The target is a gamma-glutamylcyclotransferase from Microbacteriaceae.

Target sequence: MLDQPGVDDDAARTTHDVFSFGTLRQGSVQQAIYGGPVPTVPDSLVGWRLTTVRITDPAVIAASGSDEHPGIERSGDPADRVDGGVLTLDDGGLAATDRYESVGYERTSVVLASGREAWIYVPRPGVDA

Starting binder sequence: QNFIDLMKELIEEVKKTDSKEAKKILEEFKESLKKFKGNEEDFFIFLRIFYKRMFLLLARLKQ

The two are predicted to dock like this:
Amino acid sequence: MLDQPGVDDDAARTTHDVFSFGTLRQGSVQQAIYGGPVPTVPDSLVGWRLTTVRITDPAVIAASGSDEHPGIERSGDPADRVDGGVLTLDDGGLAATDRYESVGYERTSVVLASGREAWIYVPRPGVDA
Amino acid sequence: QNFIDLMKELIEEVKKTDSKEAKKILEEFKESLKKFKGNEEDFFIFLRIFYKRMFLLLARLKQ
Repeated sequence: MLDQPGVDDDAARTTHDVFSFGTLRQGSVQQAIYGGPVPTVPDSLVGWRLTTVRITDPAVIAASGSDEHPGIERSGDPADRVDGGVLTLDDGGLAATDRYESVGYERTSVVLASGREAWIYVPRPGVDA
Repeated sequence: QNFIDLMKELIEEVKKTDSKEAKKILEEFKESLKKFKGNEEDFFIFLRIFYKRMFLLLARLKQ
């Protein structure tokens, strides 16, 4: 009898940590994307800083409810940090997160303030939208 | 770099639900797109906003 990979009795199988400073931490978003809450703990991204992109188009402002769009960029300065949370996901959860975040963004690996390795989503290099 | 294709695919999935919520968000997207006059960066933000809204709607409807 062949066992299926990813059967839940293999609880020590691969998990993936995703750092978010945004809406992925919200219970309602997790419910929609993952079908329920996932382990989420505070952590920080060192050497990065929050950015704000001012939205100028009235149709975009009306659609978003804000004239600002938050972002993140690597600064390289250890005095800079972004506080957020780390979601611990299985393979299906990581795939769902990839689909949710994928418009113009890509996943890259970082080491957080805790020493934890995690994924973050950043704009793709050279993406022109 | 294929985020336009991702958007098109998601729109087709949302259309297939044929729900009142789907019709509303698709109409909002269409009307906002007609009015859009911003730069390229504004357009990228526009697409991400609607993509994420449609993604969450679809995910909730599948539950």

Every structure and outcome here is computed, and none has been measured.

## Variant 1: Leu56Lys

Problem: Is Leu56Lys, in the binder's third helix, predicted to weaken binding relative to the template (the best design so far)?

Solution: Yes, greatly. Leu56 rests against the target's Val29, Ile33 and Tyr100, while lysine reaches only Ala32. A charged side chain probably suits this hydrophobic patch poorly.

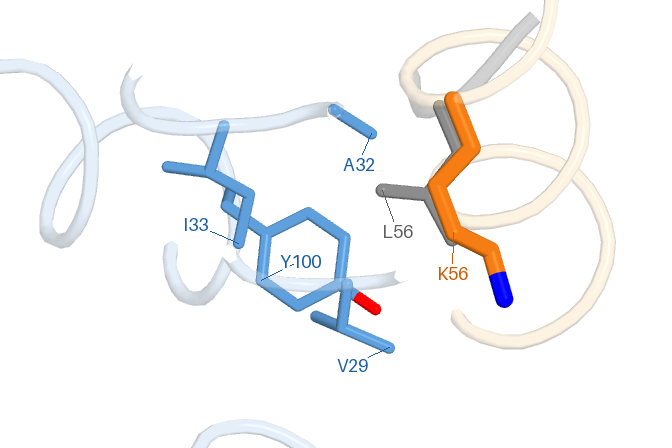
Leu56Lys beside target Val29, Ala32, Ile33 and Tyr100, with the old side chain gray, the new one orange and the target's residues blue. Each close-up shows one of several predicted models, with close polar atoms joined by dashes; only those that persist from model to model count as bonds in the text.

## Variant 2: Phe55Val

Problem: What affinity change is expected from Phe55Val, one position earlier?

Solution: A decrease. Valine keeps the contacts with target Arg99 and Tyr100, but likely covers them less fully than a ring does. Binder Tyr51 also loses touch with Tyr100.

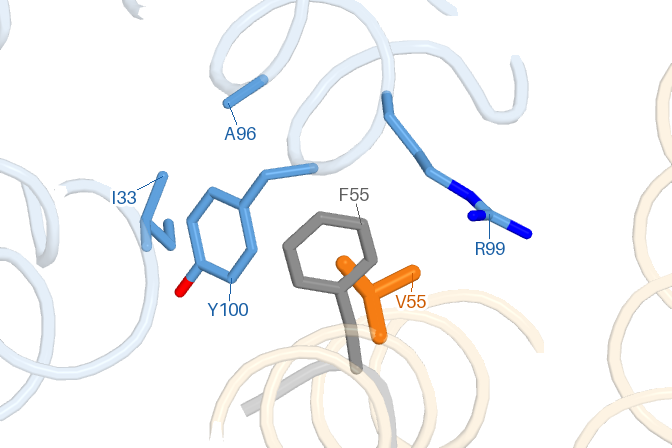
Phe55Val with target Ile33, Ala96, Arg99 and Tyr100.

## Variant 3: Phe50Asn

Problem: Does Phe50Asn, also in helix 3, give the target a stronger predicted partner?

Solution: No, a roughly equivalent one, so the template stays. Phenylalanine leans on target Ala63, which asparagine only grazes. That contact seems to contribute little.

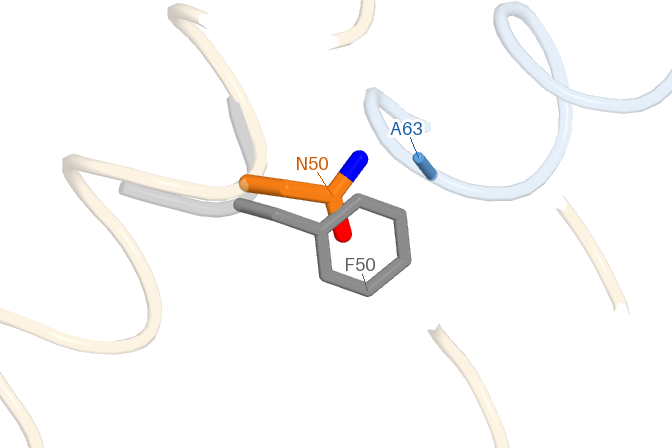
Phe50Asn with target Ala63.

## Variant 4: Tyr51His

Problem: Is predicted binding increased, decreased or unchanged by Tyr51His in helix 3?

Solution: Decreased. Histidine preserves the hydrogen bond to the backbone of target Arg99 and the contact with Val103, but loses Tyr100. The larger ring apparently matters alongside the hydrogen bond.

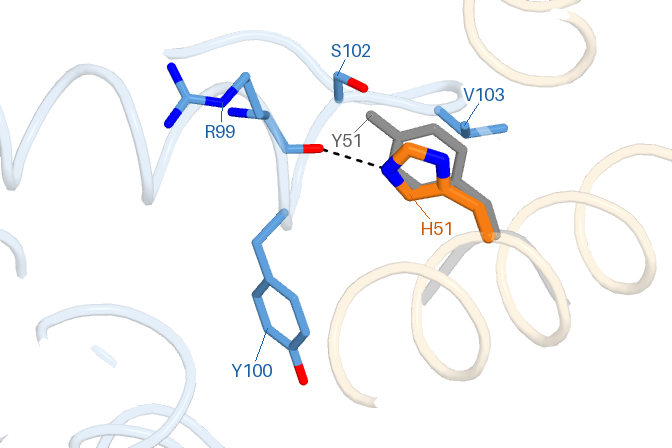
Tyr51His with target Arg99, Tyr100, Ser102 and Val103.

## Variant 5: Phe44Tyr and Leu56Met

Problem: With Phe44Tyr and Leu56Met in helix 3, is the binder modelled to hold more tightly or more loosely?

Solution: More loosely. Tyr44 keeps target Gly104 and gains Val127, but gives up Val103, Tyr105 and Ala129. Met56 keeps Val29 and trades Ile33 and Tyr100 for Ala32. Either disturbance could be responsible.

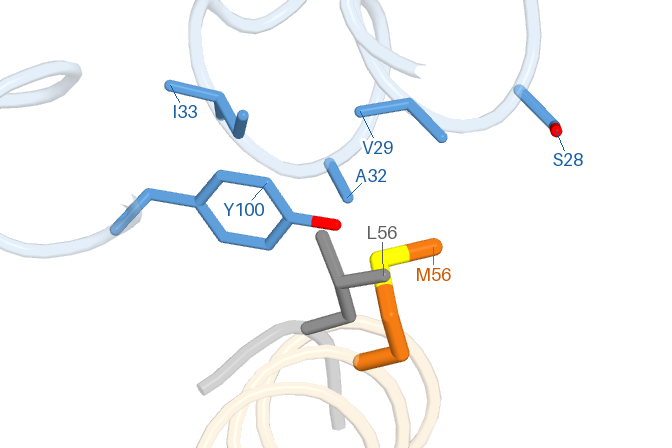
Leu56Met with target Ser28, Val29, Ala32, Ile33 and Tyr100.

## Variant 6: Phe3Tyr and Tyr51Lys

Problem: If you combined Phe3Tyr in helix 1 with Tyr51Lys, what would you predict for binding?

Solution: A steep decline, with no reliable placement on the target. Both original rings touch target Val103. Given the histidine result, losing Tyr51's ring is a plausible cause, though this pair cannot prove it.

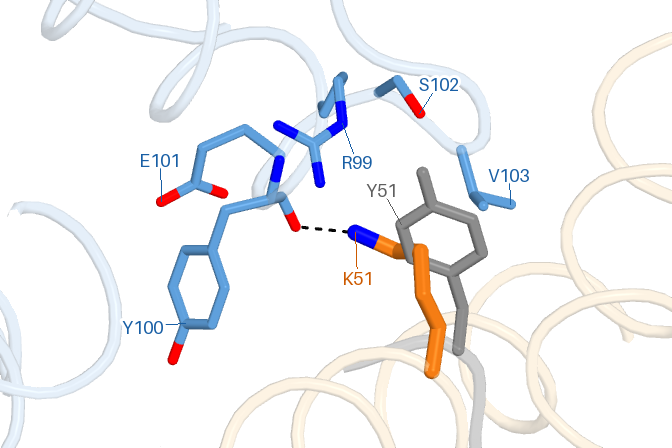
Tyr51Lys with target Arg99, Tyr100, Glu101, Ser102 and Val103.

## Variant 7: Asp42Gln and Ile45Ala

Problem: Are Asp42Gln and Ile45Ala, early in helix 3, expected to weaken binding?

Solution: Yes, severely, and the complex becomes uncertain. In the template, Asp42 hydrogen-bonds to target Thr56 and touches Asp57, while Ile45 sits against Val53, Ile55 and His69. Alanine may be too small for that space, but glutamine could share the blame.

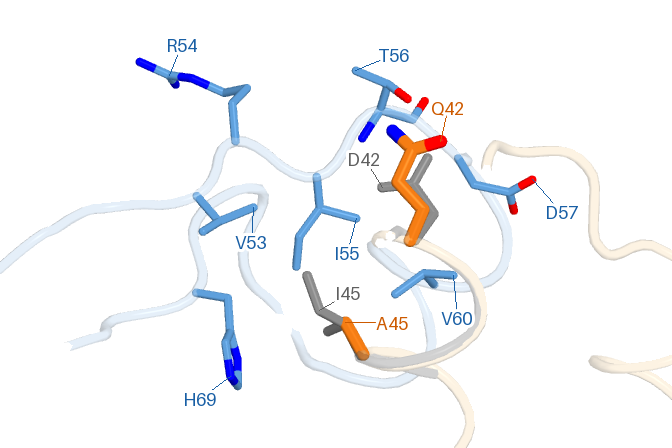
Asp42Gln and Ile45Ala laid onto the template's pose, with target Val53, Ile55, Thr56, Asp57 and His69.

## Variant 8: Glu40Asp and Phe55Met

Problem: How should Glu40Asp and Phe55Met, both in helix 3, change predicted affinity?

Solution: It falls. Glu40 only brushes target Ala129, and aspartate makes no lasting contact. Met55 still meets Arg99 and Tyr100. The result fits a preference for a ring at 55, without isolating it.

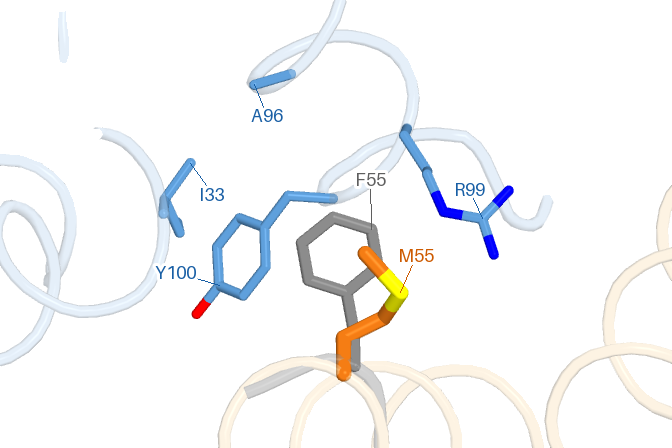
Phe55Met with target Ile33, Ala96, Arg99 and Tyr100.

## Variant 9: Lys52Leu and Ala59Leu

Problem: Do Lys52Leu and Ala59Leu, in the binder's third helix, make a stronger predicted partner?

Solution: No, a much weaker one, without a dependable binding mode. Lys52 lies against target Tyr100 and forms a salt bridge with Glu101, which leucine cannot do. Binder Ala59 touches target Ala32, where extra bulk might also hurt.

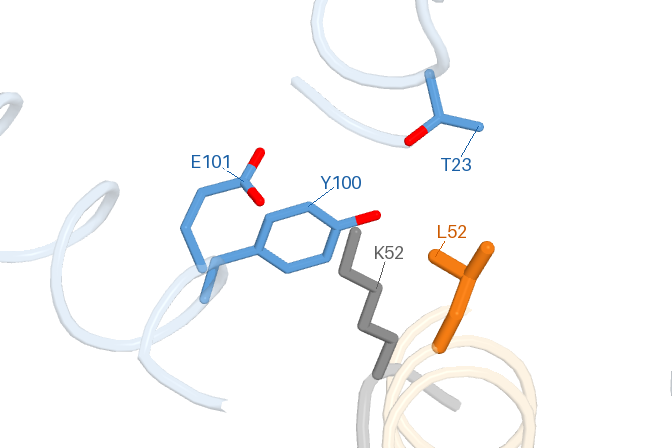
Lys52Leu with target Thr23, Tyr100 and Glu101.

## Variant 10: Phe3Tyr and Leu6Ile

Problem: Do Phe3Tyr and Leu6Ile, both in helix 1, raise predicted binding, lower it or leave it unchanged?

Solution: They raise it, and both enter the template. Position 3 still touches target Val103 and position 6 still touches Ser102, so the contacts do not explain the gain. Tyr3 being acceptable here points to Tyr51Lys as the problem in variant 6.

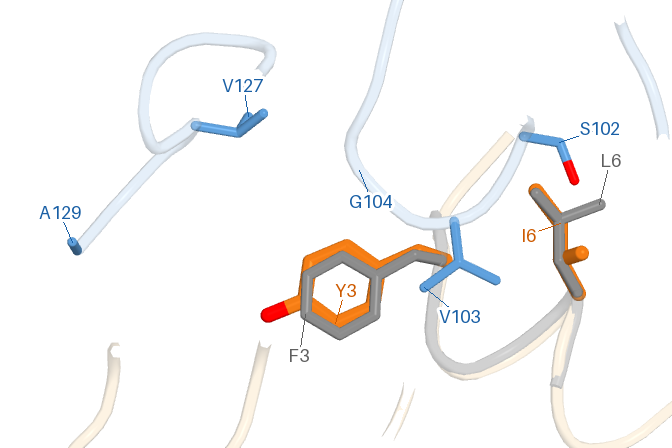
Phe3Tyr and Leu6Ile with target Ser102, Val103, Gly104, Val127 and Ala129.

## Variant 11: Arg48Asn

Problem: Is Arg48Asn, in helix 3, expected to bind more tightly or more loosely than the template?

Solution: Far more loosely, with no trustworthy docked structure. Arg48 forms a salt bridge with target Glu101, hydrogen-bonds to the backbone of Glu101 and Val103, and lies against Tyr105. Short, neutral asparagine presumably lacks the reach and charge for this network.

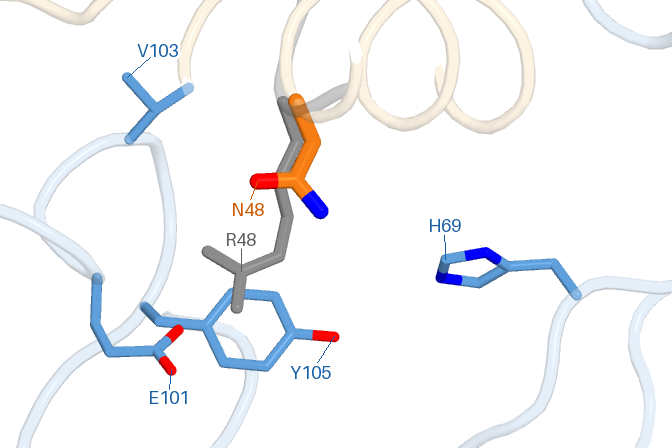
Arg48Asn laid onto the template's pose, with target His69, Glu101, Val103 and Tyr105.

## Variant 12: Ser32Met and Phe44Pro

Problem: What would you anticipate from Ser32Met in helix 2 together with Phe44Pro?

Solution: A decline in predicted binding. Ser32 skims target Ala59, whereas methionine settles against Ala62 and Ala63. Proline abandons Phe44's contacts with target Val103, Gly104 and Tyr105 and only grazes Asp128. That loss, or strain in the helix, may outweigh anything methionine adds.

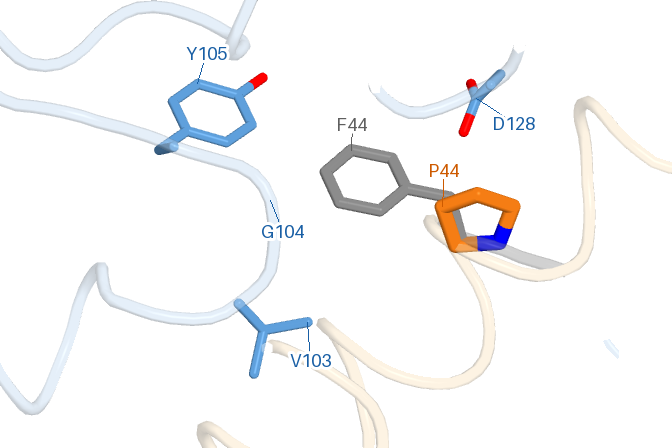
Phe44Pro with target Val103, Gly104, Tyr105 and Asp128.

## Variant 13: Arg48Phe and Phe55Leu

Problem: Do Arg48Phe and Phe55Leu weaken predicted binding?

Solution: Yes, sharply, leaving the binder's position unresolved. Phenylalanine cannot supply arginine's salt bridge or hydrogen bonds at target Glu101, and leucine removes the ring facing Arg99 and Tyr100. Both positions have already proved sensitive alone, so both may contribute.

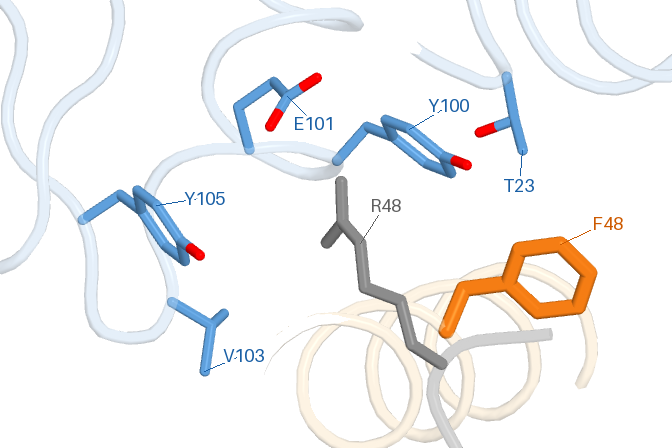
Arg48Phe with target Thr23, Tyr100, Glu101, Val103 and Tyr105.

## Variant 14: Phe46Leu

Problem: What is the expected affinity change for Phe46Leu in helix 3?

Solution: None to speak of, and Phe46 stays. Leucine takes over the contact with target Val60, suggesting that this spot needs no aromatic ring.

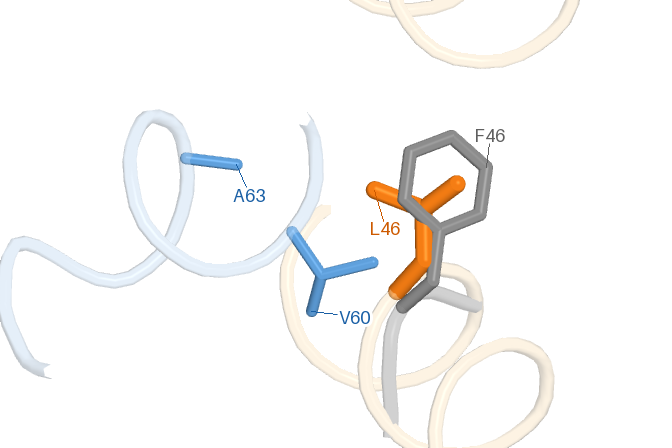
Phe46Leu with target Val60 and Ala63.

## Variant 15: Ile49Leu

Problem: Does Ile49Leu, in helix 3, offer the target a stronger predicted partner?

Solution: Yes, and it becomes the template. Isoleucine rests on target Ser64, while leucine only lightly touches Ile55, Ser64 and His69. Binder Tyr3 and Phe44 also lose contacts, so the interface offers no clear explanation. Leucine's greater preference for helices is one possibility.

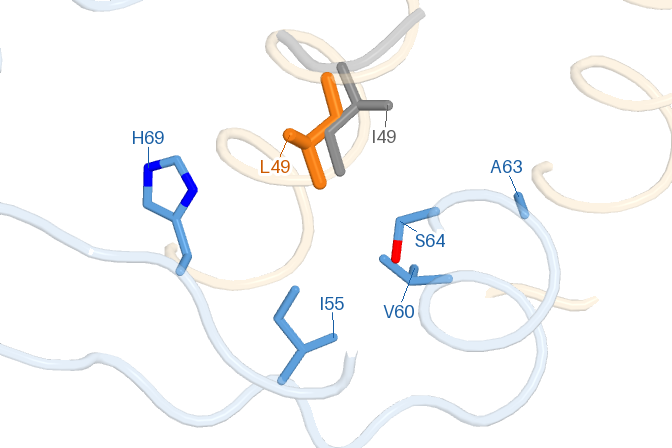
Ile49Leu with target Ile55, Val60, Ala63, Ser64 and His69.

## Variant 16: Arg48Pro and Arg53Val

Problem: Would you classify predicted binding with Arg48Pro and Arg53Val, both in helix 3, as increased, decreased or unchanged?

Solution: Greatly decreased, with no convincing complex. Arg53 has only glancing contact with target Ala63, so Arg48Pro is the likelier cause. It removes the salt bridge to target Glu101 and may distort the helix.

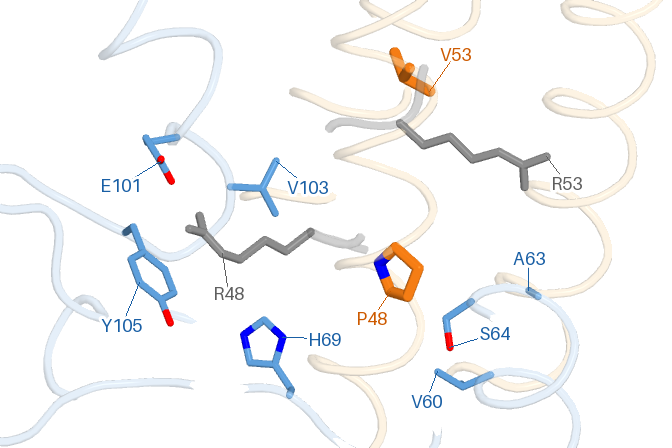
Arg48Pro and Arg53Val laid onto the template's pose, with target Ala63, Glu101, Val103 and Tyr105.

## Variant 17: Ile4Val and Asp42Glu

Problem: With Ile4Val in helix 1 and Asp42Glu in helix 3, is predicted binding tighter or looser?

Solution: Tighter, and both mutations are kept. Position 4 has no stable target contact before or after. In this template Asp42 only brushes the target's Ile55 to Asp57 loop. The longer glutamate presses against Ile55 and Thr56, and hydrogen-bonds to Thr56 and to the backbone of Thr56 and Asp57. Its reach plausibly explains the gain, though it is not tested alone.

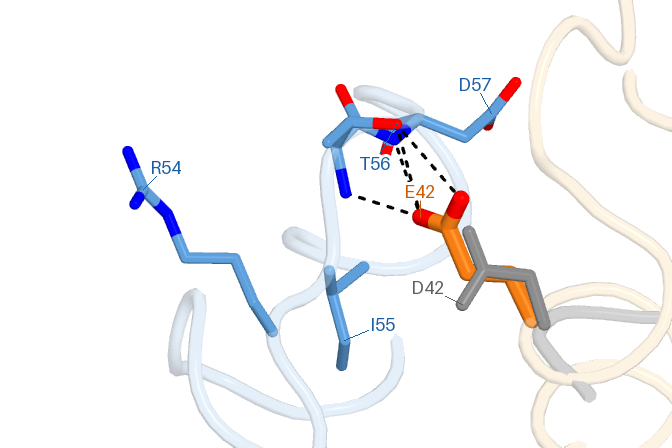
Asp42Glu with target Arg54, Ile55, Thr56 and Asp57.

## Variant 18: Phe46Ile and Leu49Glu

Problem: If you tried Phe46Ile with Leu49Glu, what binding outcome would you predict?

Solution: A decline, so neither is kept. Ile46 retains target Val60 but exchanges Ala59 and Ala63 for Asp57. Glu49 shifts from target Ala63 and Ser64 to Val60 and His69. A charge in this largely nonpolar area may be costly, although the change at 46 could matter too.

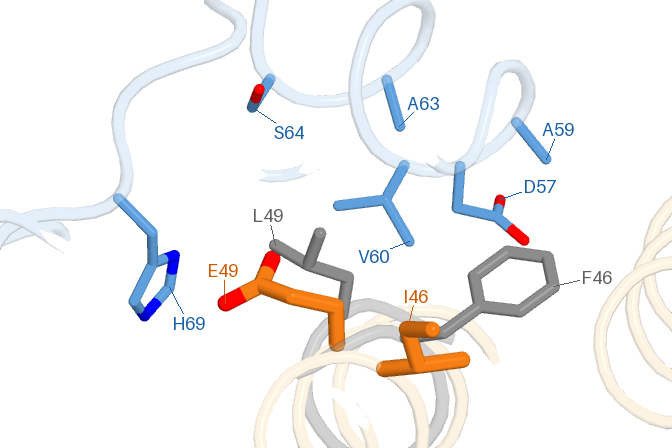
Leu49Glu and Phe46Ile with target Asp57, Ala59, Val60, Ala63, Ser64 and His69.

## What this target wants

The best design is variant 17, carrying Phe3Tyr, Ile4Val, Leu6Ile, Asp42Glu and Ile49Leu. Its interface is modelled confidently, and it is predicted to bind far better than the starting design.

Final binder sequence: QNYVDIMKELIEEVKKTDSKEAKKILEEFKESLKKFKGNEEEFFIFLRLFYKRMFLLLARLKQ

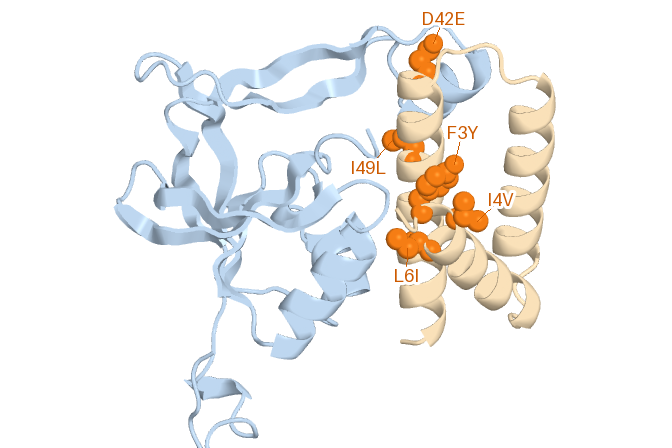
The whole final complex, with the target pale blue, the binder pale orange and the side chains that differ from the start as orange spheres.

The predictions favor an interface carried by the binder's third helix. Arg48 supplies a long, positive side chain for target Glu101 and the nearby backbone, and every variant replacing it fares far worse. Around target Tyr100, the preference is for large aromatic rings at binder positions 51 and 55 and hydrophobic leucine at 56. Leucine is also favored at 49, facing target Ala63 and Ser64.

Paired mutations give less certain support to Glu42 against the target's Thr56 loop, Ile45 against Val53 and His69, Lys52 beside Glu101, phenylalanine at 44, and Tyr3 with Ile6 in helix 1. Position 46 tolerates leucine, and position 50 tolerates asparagine.

The predictions argue against removing the positive charges near target Glu101, shrinking the rings at binder positions 51 and 55, placing charges at 49 or 56, and putting proline into the binding helix.